# A minibinder against a Campylobacter coli pentapeptide repeat-containing protein

Target sequence: MRLSEKKIKINLNLIFNTCTFGEIEIYNVYFLGQFKISELVDTLEKIKDIKFNHCAFNNLILEKNKFENNICFEEKTKIKKIYLYENEFKKHFFIKKCFIGSINLWKNEFKNRCYFMDSKFGYDEDENKKAKLNFSNARFQDNVYFNNSHFYDYVDFHECEFEKITCFYGVKFYKTPNFSACYFKEPKAVNLINVDIDKLDFKSVEKYIEDNYKDESYKNETKGMQDKKEFFIIKNKHK

Starting binder: GPAIIRFPFGSPEEARENVRKLYKIFKDELDDSEPDDENNENLREILRSLEEYMASDDKDMKEIVLVLSN

Structure prediction before any mutation:
């Protein structure tokens, strides 16, 4: 049962740019309107960890920030639209037990562990709304965990870079995800246990590699050879 | 249930400075709001809590905890 959040309008961008805090925890708040943090620098001196528990957001925007702190969304927090543009996250980024309508992670660099686990992405009570689930071009330099999450709409991972563990344990993809041109630095560290492998389109990934492998520039590039090797390792690990 | 917002600080001096800054931020928001804005009761509740912190002689203040009911 979802408890009613307290409807509050708070200018946290101004607060974070003006005040110096330790860890901030916010519980049971519905942020009215747009929640935006942009170009936040010197966060080491102003903000430590930021945690939102059982909160609600309509539009959550983080852009061009250099976070040196953990950012956590937890415990039935609901976000209709979350946009992360050109941020650098030097500590953990955490979404756990949340409901996310649409998400866009374009051009973010995650230098530490990321969690997108136990959550519902593309969640829409009306069921007629098409969700945009864009993870494309994100760089994950440390472990990333999607454990037990549900992706109710097409999720786009194209051109993501995964440098360490990539865990999809127990993930449910309701529509086939796009893994085109992903770089898995450690293919053996990709975990697809309890994932419905029949929902994954290995045929289209194979065709993409084959078509591009015939191109002399792709054939001679380290990337083309690595894509083929990565795909083979991942496919055979979970057969 | 209640909403809780915690603002911990590194030192008592930092806490007192931030209480004054927070008060001004929320006061300006209230003064700029429409008279019938639903959020005004929340802002008044926050401002009352901050006034209590400003009047406090607690030399060891380490955090502000705002509790907003119903």
């Amino acid at each position: 049962m979802r408890l009613s959040e307290k409807k509050i309008k708070i200018n946290l961008n101004l607060i974070f740019n003006t005040c110096t805090f330790g860890e901030i925890e916010i519980y049971n708040v519905y942020f009215l309107g747009q929640f935006k943090i942009s170009e936040l620098v010197d966060t080491l001196e102003k903000i430590k960890d930021i945690k939102f528990n059982h909160c609600a957001f309509n539009n959550l925007i983080l852009e061009k920030n250099k976070f040196e702190n953990n950012i956590c969304f937890e415990e039935k927090t609901k976000i209709k639209k979350i946009y992360l543009y050109e941020n650098e996250f030097k500590k953990h980024f955490f979404i756990k037990k949340c409901f996310i309508g649409s998400i866009n992670l374009w051009k973010n660099e995650f230098k530490n562990r990321c969690y997108f686990m136990d959550s519902k992405f593309g969640y829409d009570e009306d069921e007629n709304k098409k969700a945009k689930l864009n993870f494309s071009n994100a760089r994950f330099q440390d472990n990333v965990y999607f454990n037990n999450s549900h992706f109710y709409d097409y999720v786009d991972f194209h051109e993501c870079e995964f440098e360490k563990i990539t865990c999809f344990y127990g993930v449910k993809f309701y529509k086939t995800p796009n893994f085109s041109a992903c770089y898995f630095k450690e293919p053996k560290a990709v975990n697809l246990i309890n994932v419905d492998i029949d929902k994954l389109d290995f045929k289209s990934v194979e065709k993409y590699i084959e078509d591009n492998y015939k191109d002399e520039s792709y054939k001679n590039e380290t990337k083309g050879m690595q894509d083929k090797k990565e795909f083979f390792i991942i496919k055979n690990k979970h057969k | 249930g209640p909403a809780i917002i915690r603002f911990p600080f590194g030192s008592p001096e930092e806490a007192r400075e931030n209480v004054r800054k927070l008060y001004k931020i929320f006061k300006d928001e209230l003064d700029d709001s429409e008279p019938d804005d639903e959020n005004n009761e929340n802002l008044r509740e926050i401002l009352r809590s901050l006034e209590e912190y400003m009047a406090s002689d607690d030399k060891d203040m380490k955090e502000i905890v705002l509790v907003l009911s119903n």

Every structure and effect reported here was computed from a predicted complex, not measured.

## The first helix and its surroundings

Predicted affinity for the target improved greatly after editing binder Gly10 to Lys and Asn18 to Gln. Gly10 had made no steady contact, whereas Lys10 reached from its loop to target Thr20, Phe21 and Glu45 and hydrogen-bonded to the backbone of Leu44 and Glu45. Gln18, in the first helix, kept its hydrogen bond to the target Thr20 backbone and added packing against Phe21. The longer side chains probably engaged more surface, though their shares could not be separated. This mutant became the parent.

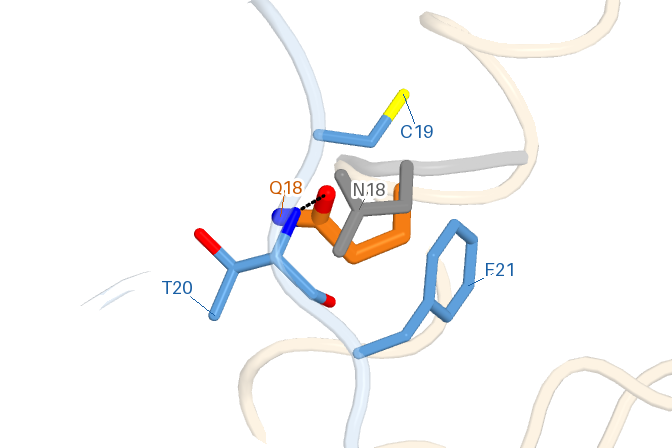
Binder Asn18 to Gln beside target Cys19, Thr20 and Phe21, with the old side chain gray, the new one orange and target residues blue. Only one of the repeated predictions is pictured each time, with dashes for its possible hydrogen bonds; some don't hold up in repeat predictions, and the text doesn't count them.

For the mutant combining binder Phe7 to Trp, Lys21 to Met and Ile25 to Phe, modelled affinity declined sharply, and no reliable complex emerged. In the parent, Phe7 on the first strand had rested against target Ile15, Phe21 and Ile24, while Lys21 and Ile25 in the helix covered target Leu14, Ile15, Thr18 and Cys19. Larger rings may have crowded this patch, and Met could not replace the Lys hydrogen bond to the target Thr18 backbone.

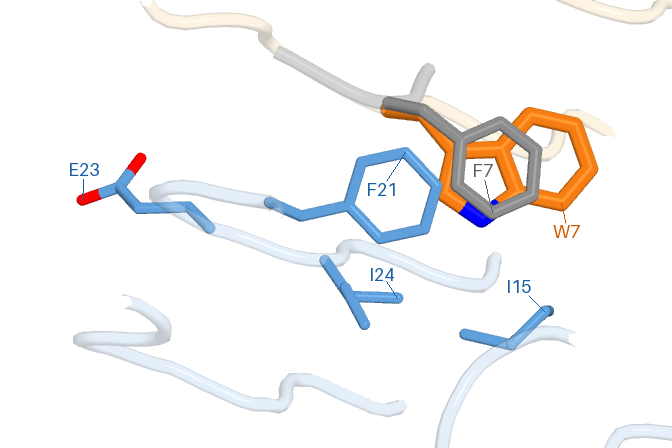
Binder Phe7 to Trp with target Ile15, Phe21, Glu23 and Ile24.

The predicted outcome of binder Leu22 to Lys was a large loss of engagement, with the binder's placement left uncertain. Leu22 had packed from the helix against target Ile15, Cys19 and Phe21. Burying a charge among these nonpolar side chains was probably costly.

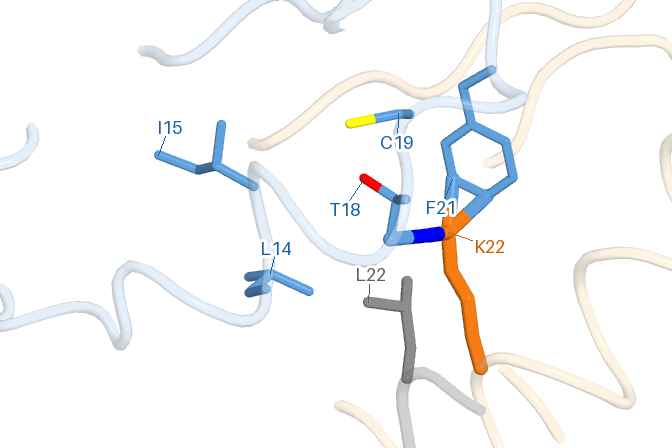
Binder Leu22 to Lys with target Leu14, Ile15, Thr18, Cys19 and Phe21.

Binder Arg6 to Lys with Gln18 to Phe seemed strongly unfavorable to predicted binding, and gave no dependable arrangement of the chains. Arg6 had paired backbones with target Glu25 and lain against it. Lys preserved the charge, whereas Phe18 lacked the amide that bonded to target Thr20, making it the likelier culprit, although neither edit was tested alone.

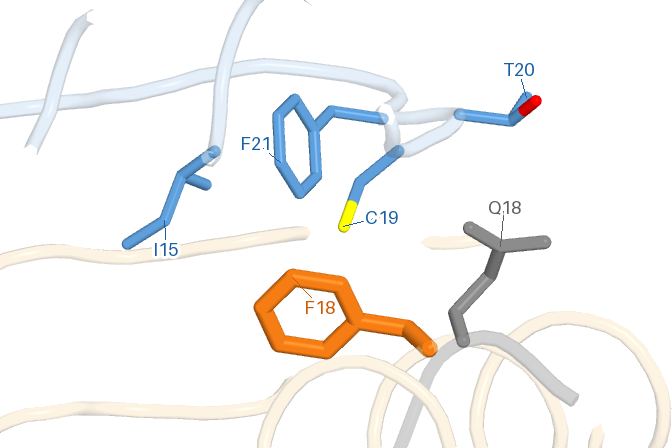
Binder Gln18 to Phe with target Ile15, Cys19, Thr20 and Phe21.

## The first strand and the following loop

Computed affinity was reduced after editing binder Phe9 to Met. This loop residue packed against target Phe21 both before and after, while binder Phe7 lost target Ile15 and binder Lys10 lost target Thr20. A flexible chain may have fitted this parent less well than a ring, but the contacts gave no firm explanation.

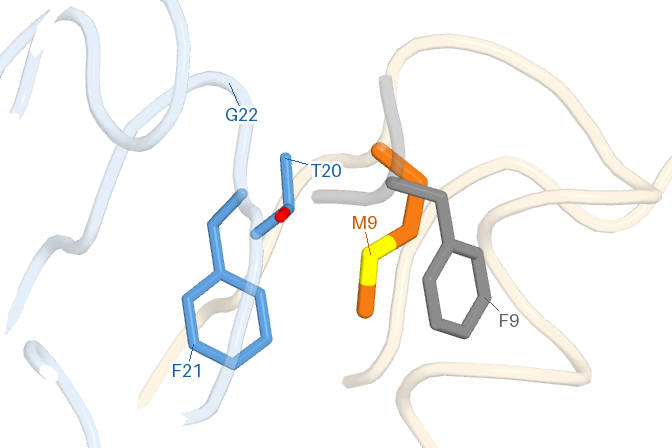
Binder Phe9 to Met with target Thr20, Phe21 and Gly22.

For the mutant carrying binder Ile4 to Pro, Ile5 to Phe and Leu43 to Ala, expected affinity fell steeply, and the docking became unreliable. Ile4 had paired backbones with target Tyr27, Ile5 had packed against target Ile26, and Leu43 in the second helix had only grazed target Lys9. Proline lacks a backbone NH and suits strands poorly, so it may have disrupted the pairing, though the other edits could have contributed.

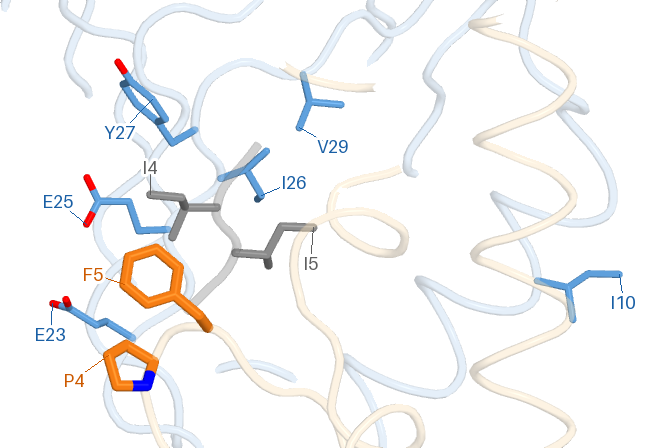
Binder Ile4 to Pro and Ile5 to Phe with target Ile10, Glu23, Glu25, Ile26, Tyr27 and Val29.

Binder Lys10 to Asp brought a large loss in modelled engagement. Asp10 formed a salt bridge with target Lys48, but gave up the packing on target Thr20, Phe21 and Glu45 and the hydrogen bonds to the Leu44 and Glu45 backbone. Binder Arg6, Phe7 and Gln18 also shed contacts. The site apparently preferred a long, positive hydrogen-bond donor to a short acid near target Glu45.

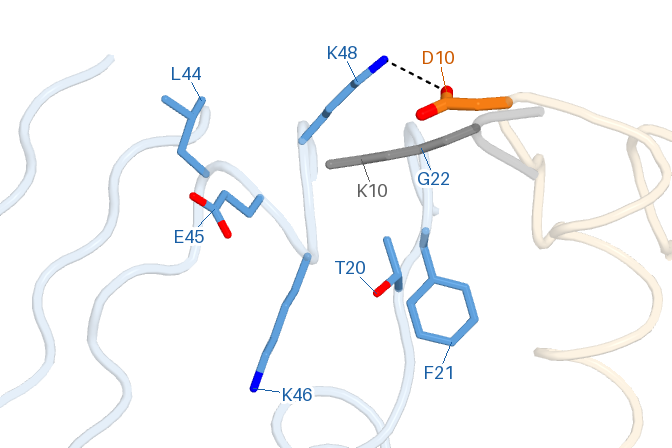
Binder Lys10 to Asp with target Thr20, Phe21, Gly22, Leu44, Glu45, Lys46 and Lys48.

Placed in the parent, binder Ile4 to Asp, Phe9 to Leu and Asn42 to Ala appeared highly unfavorable to predicted binding, and no credible pose was found. Asp was presumably a poorer partner than Ile for the ring of target Tyr27, and Leu offered target Phe21 less surface. Ala could not make the hydrogen bonds from Asn42, in the second helix, to target Lys6 and the Lys7 backbone. Any of these could have mattered.

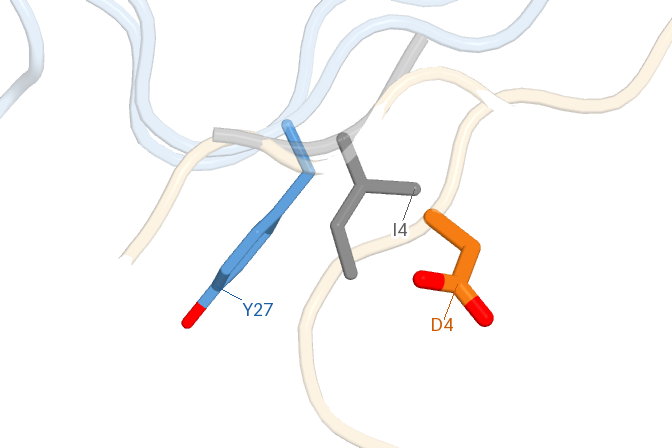
Binder Ile4 to Asp beside target Tyr27, with the mutant laid onto the parent's pose.

Predicted affinity dropped greatly after editing binder Phe9 to Ile, Leu68 to Phe and Ser69 to Thr, and the complex was poorly defined. Leu68, on the second strand, had packed against target Lys6 and Ile8, and the backbone of Ser69 had bonded to target Lys6. Extra bulk there, or a branched residue against target Phe21, may have spoiled the fit.

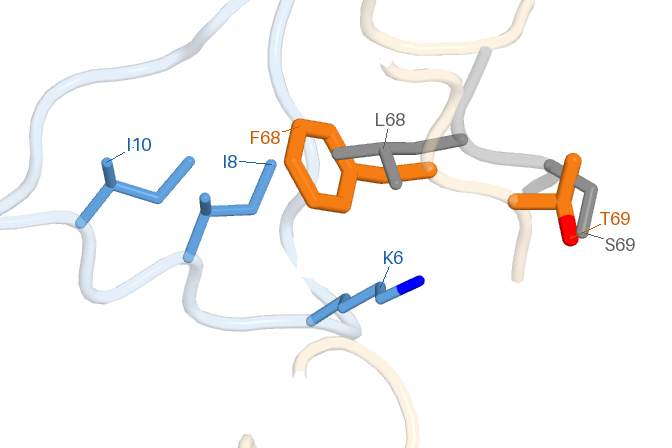
Binder Leu68 to Phe and Ser69 to Thr with target Lys6, Ile8 and Ile10.

For the mutant with binder Lys10 to Asp, Phe26 to Leu and Asn42 to Asp, computed affinity declined heavily, without a settled binding mode. Asp10 had already been damaging alone. The cost of shrinking Phe26, which met target Ile10 and Ile15 from the first helix, was therefore unknown, as was that of losing the hydrogen-bond donor of Asn42.

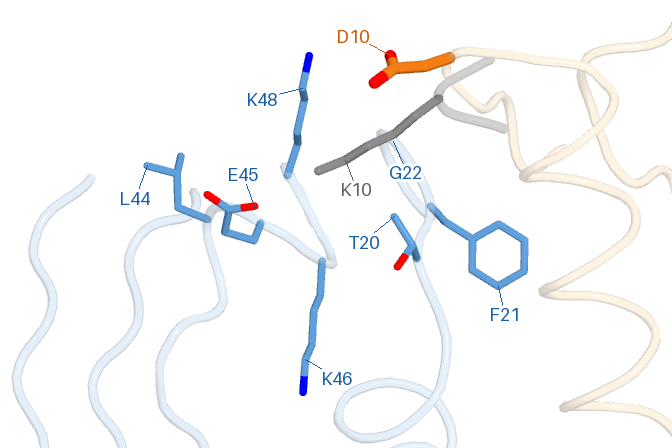
Binder Lys10 to Asp with target Thr20, Phe21, Gly22, Leu44, Glu45, Lys46 and Lys48, the mutant laid onto the parent's pose.

## Packing along the helix and strands

The expected outcome of binder Phe26 to Met with Leu68 to Gln was a severe loss of engagement, and the binder could not be placed reliably. Met removed the ring that had met target Ile10 and Ile15, and Gln put a polar amide where Leu had touched target Ile8 and Lys6. Either may have weakened the nonpolar packing.

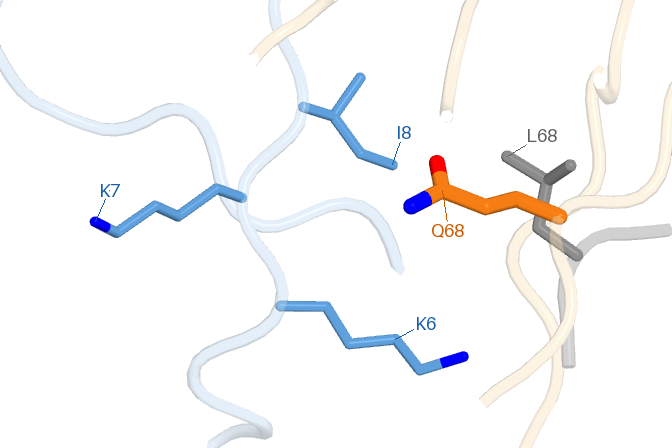
Binder Leu68 to Gln with target Lys6, Lys7 and Ile8.

Binder Arg6 to Leu, Phe26 to Trp and Glu29 to Asp together seemed very unfavorable to modelled binding, leaving the interface unresolved. Leu removed a positive charge beside target Glu25, and Trp may have been too large for the space by target Ile10 and Ile15. Glu29, further along the helix, had only brushed target Lys9. The individual effects remained unknown.

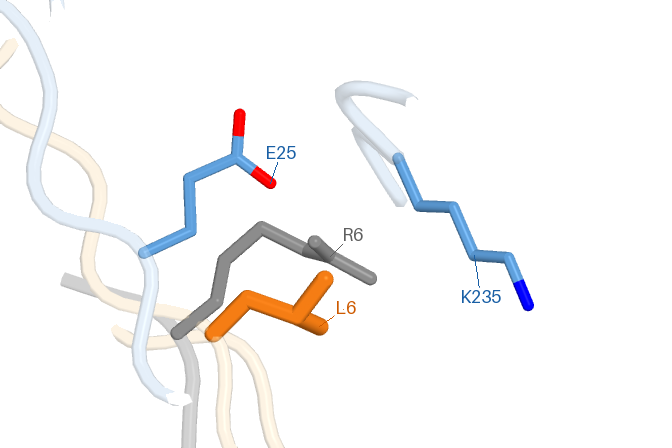
Binder Arg6 to Leu with target Glu25 and Lys235.

Computed affinity was much reduced after editing binder Ile4 to Val and Leu22 to Ile. Val4 kept both backbone pairing and packing with target Tyr27. Ile22 still touched target Cys19 and Phe21 but lost Ile15, as did binder Phe7, and binder Lys10 lost target Thr20 and its bond to the Glu45 backbone. The earlier branching of Ile may have fitted the helix and pocket poorly, although Val4 could not be ruled out.

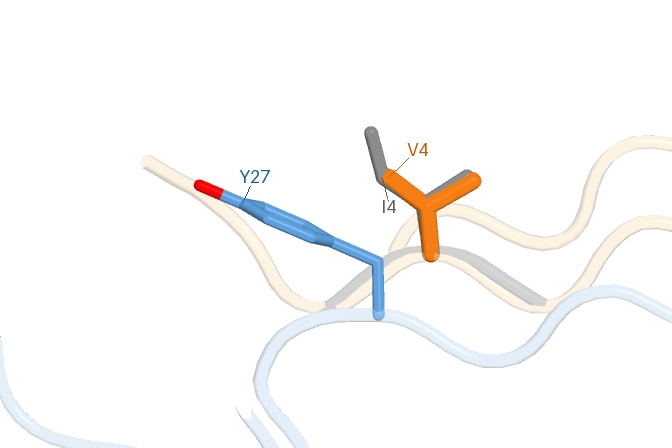
Binder Ile4 to Val beside target Tyr27.

## The strand–loop junction and nearby loops

For the binder Pro8 to Lys mutant, predicted affinity improved greatly. Pro8, at the end of the first strand, had paired backbones with target Gly22 and packed against Glu23. Lys8 kept both contacts and added a backbone hydrogen bond with target Glu23. Its free NH probably extended the strand pairing, and its charge may have suited the nearby acid.

Binder Ile5 gained target Ile24 and binder Glu14 gained target Thr20. Binder Arg6, Phe7 and Lys10 lost packing on target Glu25, Ile15 and Thr20, respectively, so those contacts were apparently dispensable. This mutant became the parent.

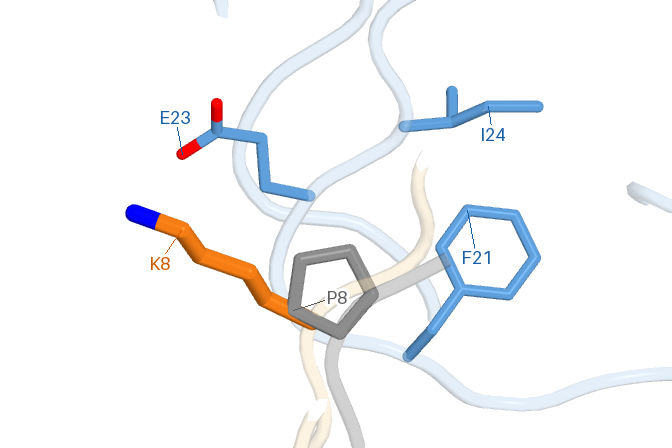
Binder Pro8 to Lys with target Phe21, Glu23 and Ile24.

Binder Glu14 to Met produced essentially no change in modelled engagement. Both side chains packed from the loop against target Thr20, suggesting that this contact did not depend on charge. Binder Leu68 picked up packing on target Lys6 without evident benefit, and the parent kept Glu14.

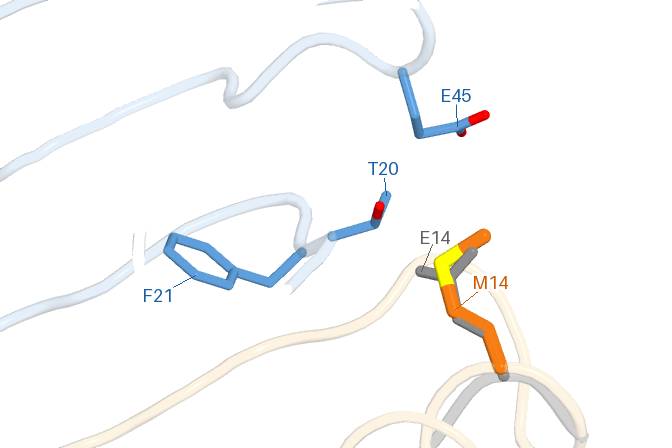
Binder Glu14 to Met with target Thr20, Phe21 and Glu45.

Placed in the parent, binder Phe9 to Met, Leu30 to Tyr and Ser69 to Pro seemed favorable to predicted binding. Met9 still packed on target Phe21, Pro69 retained the backbone bond to target Lys6, and loop residue Tyr30, like Leu30, made no steady target contact. Binder Ala3, Ile5 and Lys10 gained target Asn28, Val29 and Thr20, respectively, while binder Ile5, Leu22 and Ile25 lost target Ile24, Cys19 and Thr18.

These contacts did not clearly explain the gain. Met9 alone had lowered predicted affinity in the earlier parent, so either its effect depended on context or the accompanying edits outweighed it. All three edits were kept.

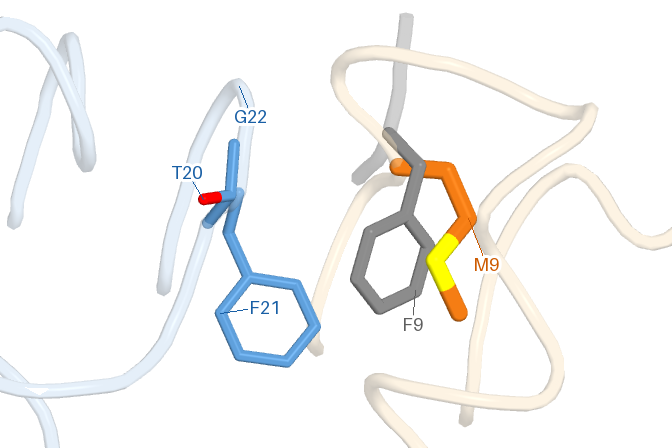
Binder Phe9 to Met with target Thr20, Phe21 and Gly22.

## The whole interface

This last mutant was the best design, with a confidently modelled interface and far better predicted binding than the start. It carried Lys8, Met9, Lys10, Gln18, Tyr30 and Pro69.

Final binder: GPAIIRFKMKSPEEAREQVRKLYKIFKDEYDDSEPDDENNENLREILRSLEEYMASDDKDMKEIVLVLPN

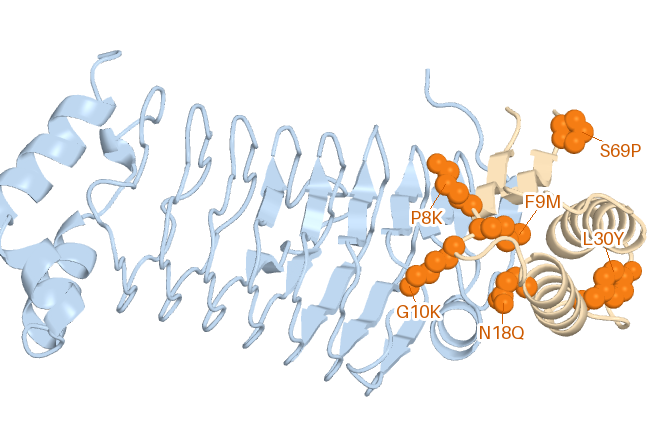
The final complex, with the target pale blue, the binder pale orange and side chains that differ from the start as orange spheres.

The predictions favored a binder strand that paired through positions 4, 6 and 8 with target Tyr27, Glu25, Glu23 and Gly22. Position 8 did better with Lys and its free backbone NH than with Pro, and Arg6 finished in a salt bridge with target Glu25. Position 10 favored a long, positive donor reaching the target Glu45 backbone, while Gln18 supplied an amide for the target Thr20 backbone.

The favored nonpolar face set binder Phe7, Met9, Leu22, Ile25 and Phe26 against target Ile10, Leu14, Ile15, Phe21 and Ile24. Binder Leu68 covered target Ile8, and binder Asn39 and Asn42 bonded to the backbone of target Lys9 and Lys7. Position 14 accepted either Glu or Met.

The clearest things to avoid, by these predictions, were Lys at binder position 22 and Asp at position 10. Mutants that resized or reshaped residues 4, 5, 7, 22, 25, 26 or 68, or replaced Arg6 or Asn42, also fared poorly, but as combined edits they gave weaker evidence about any one position.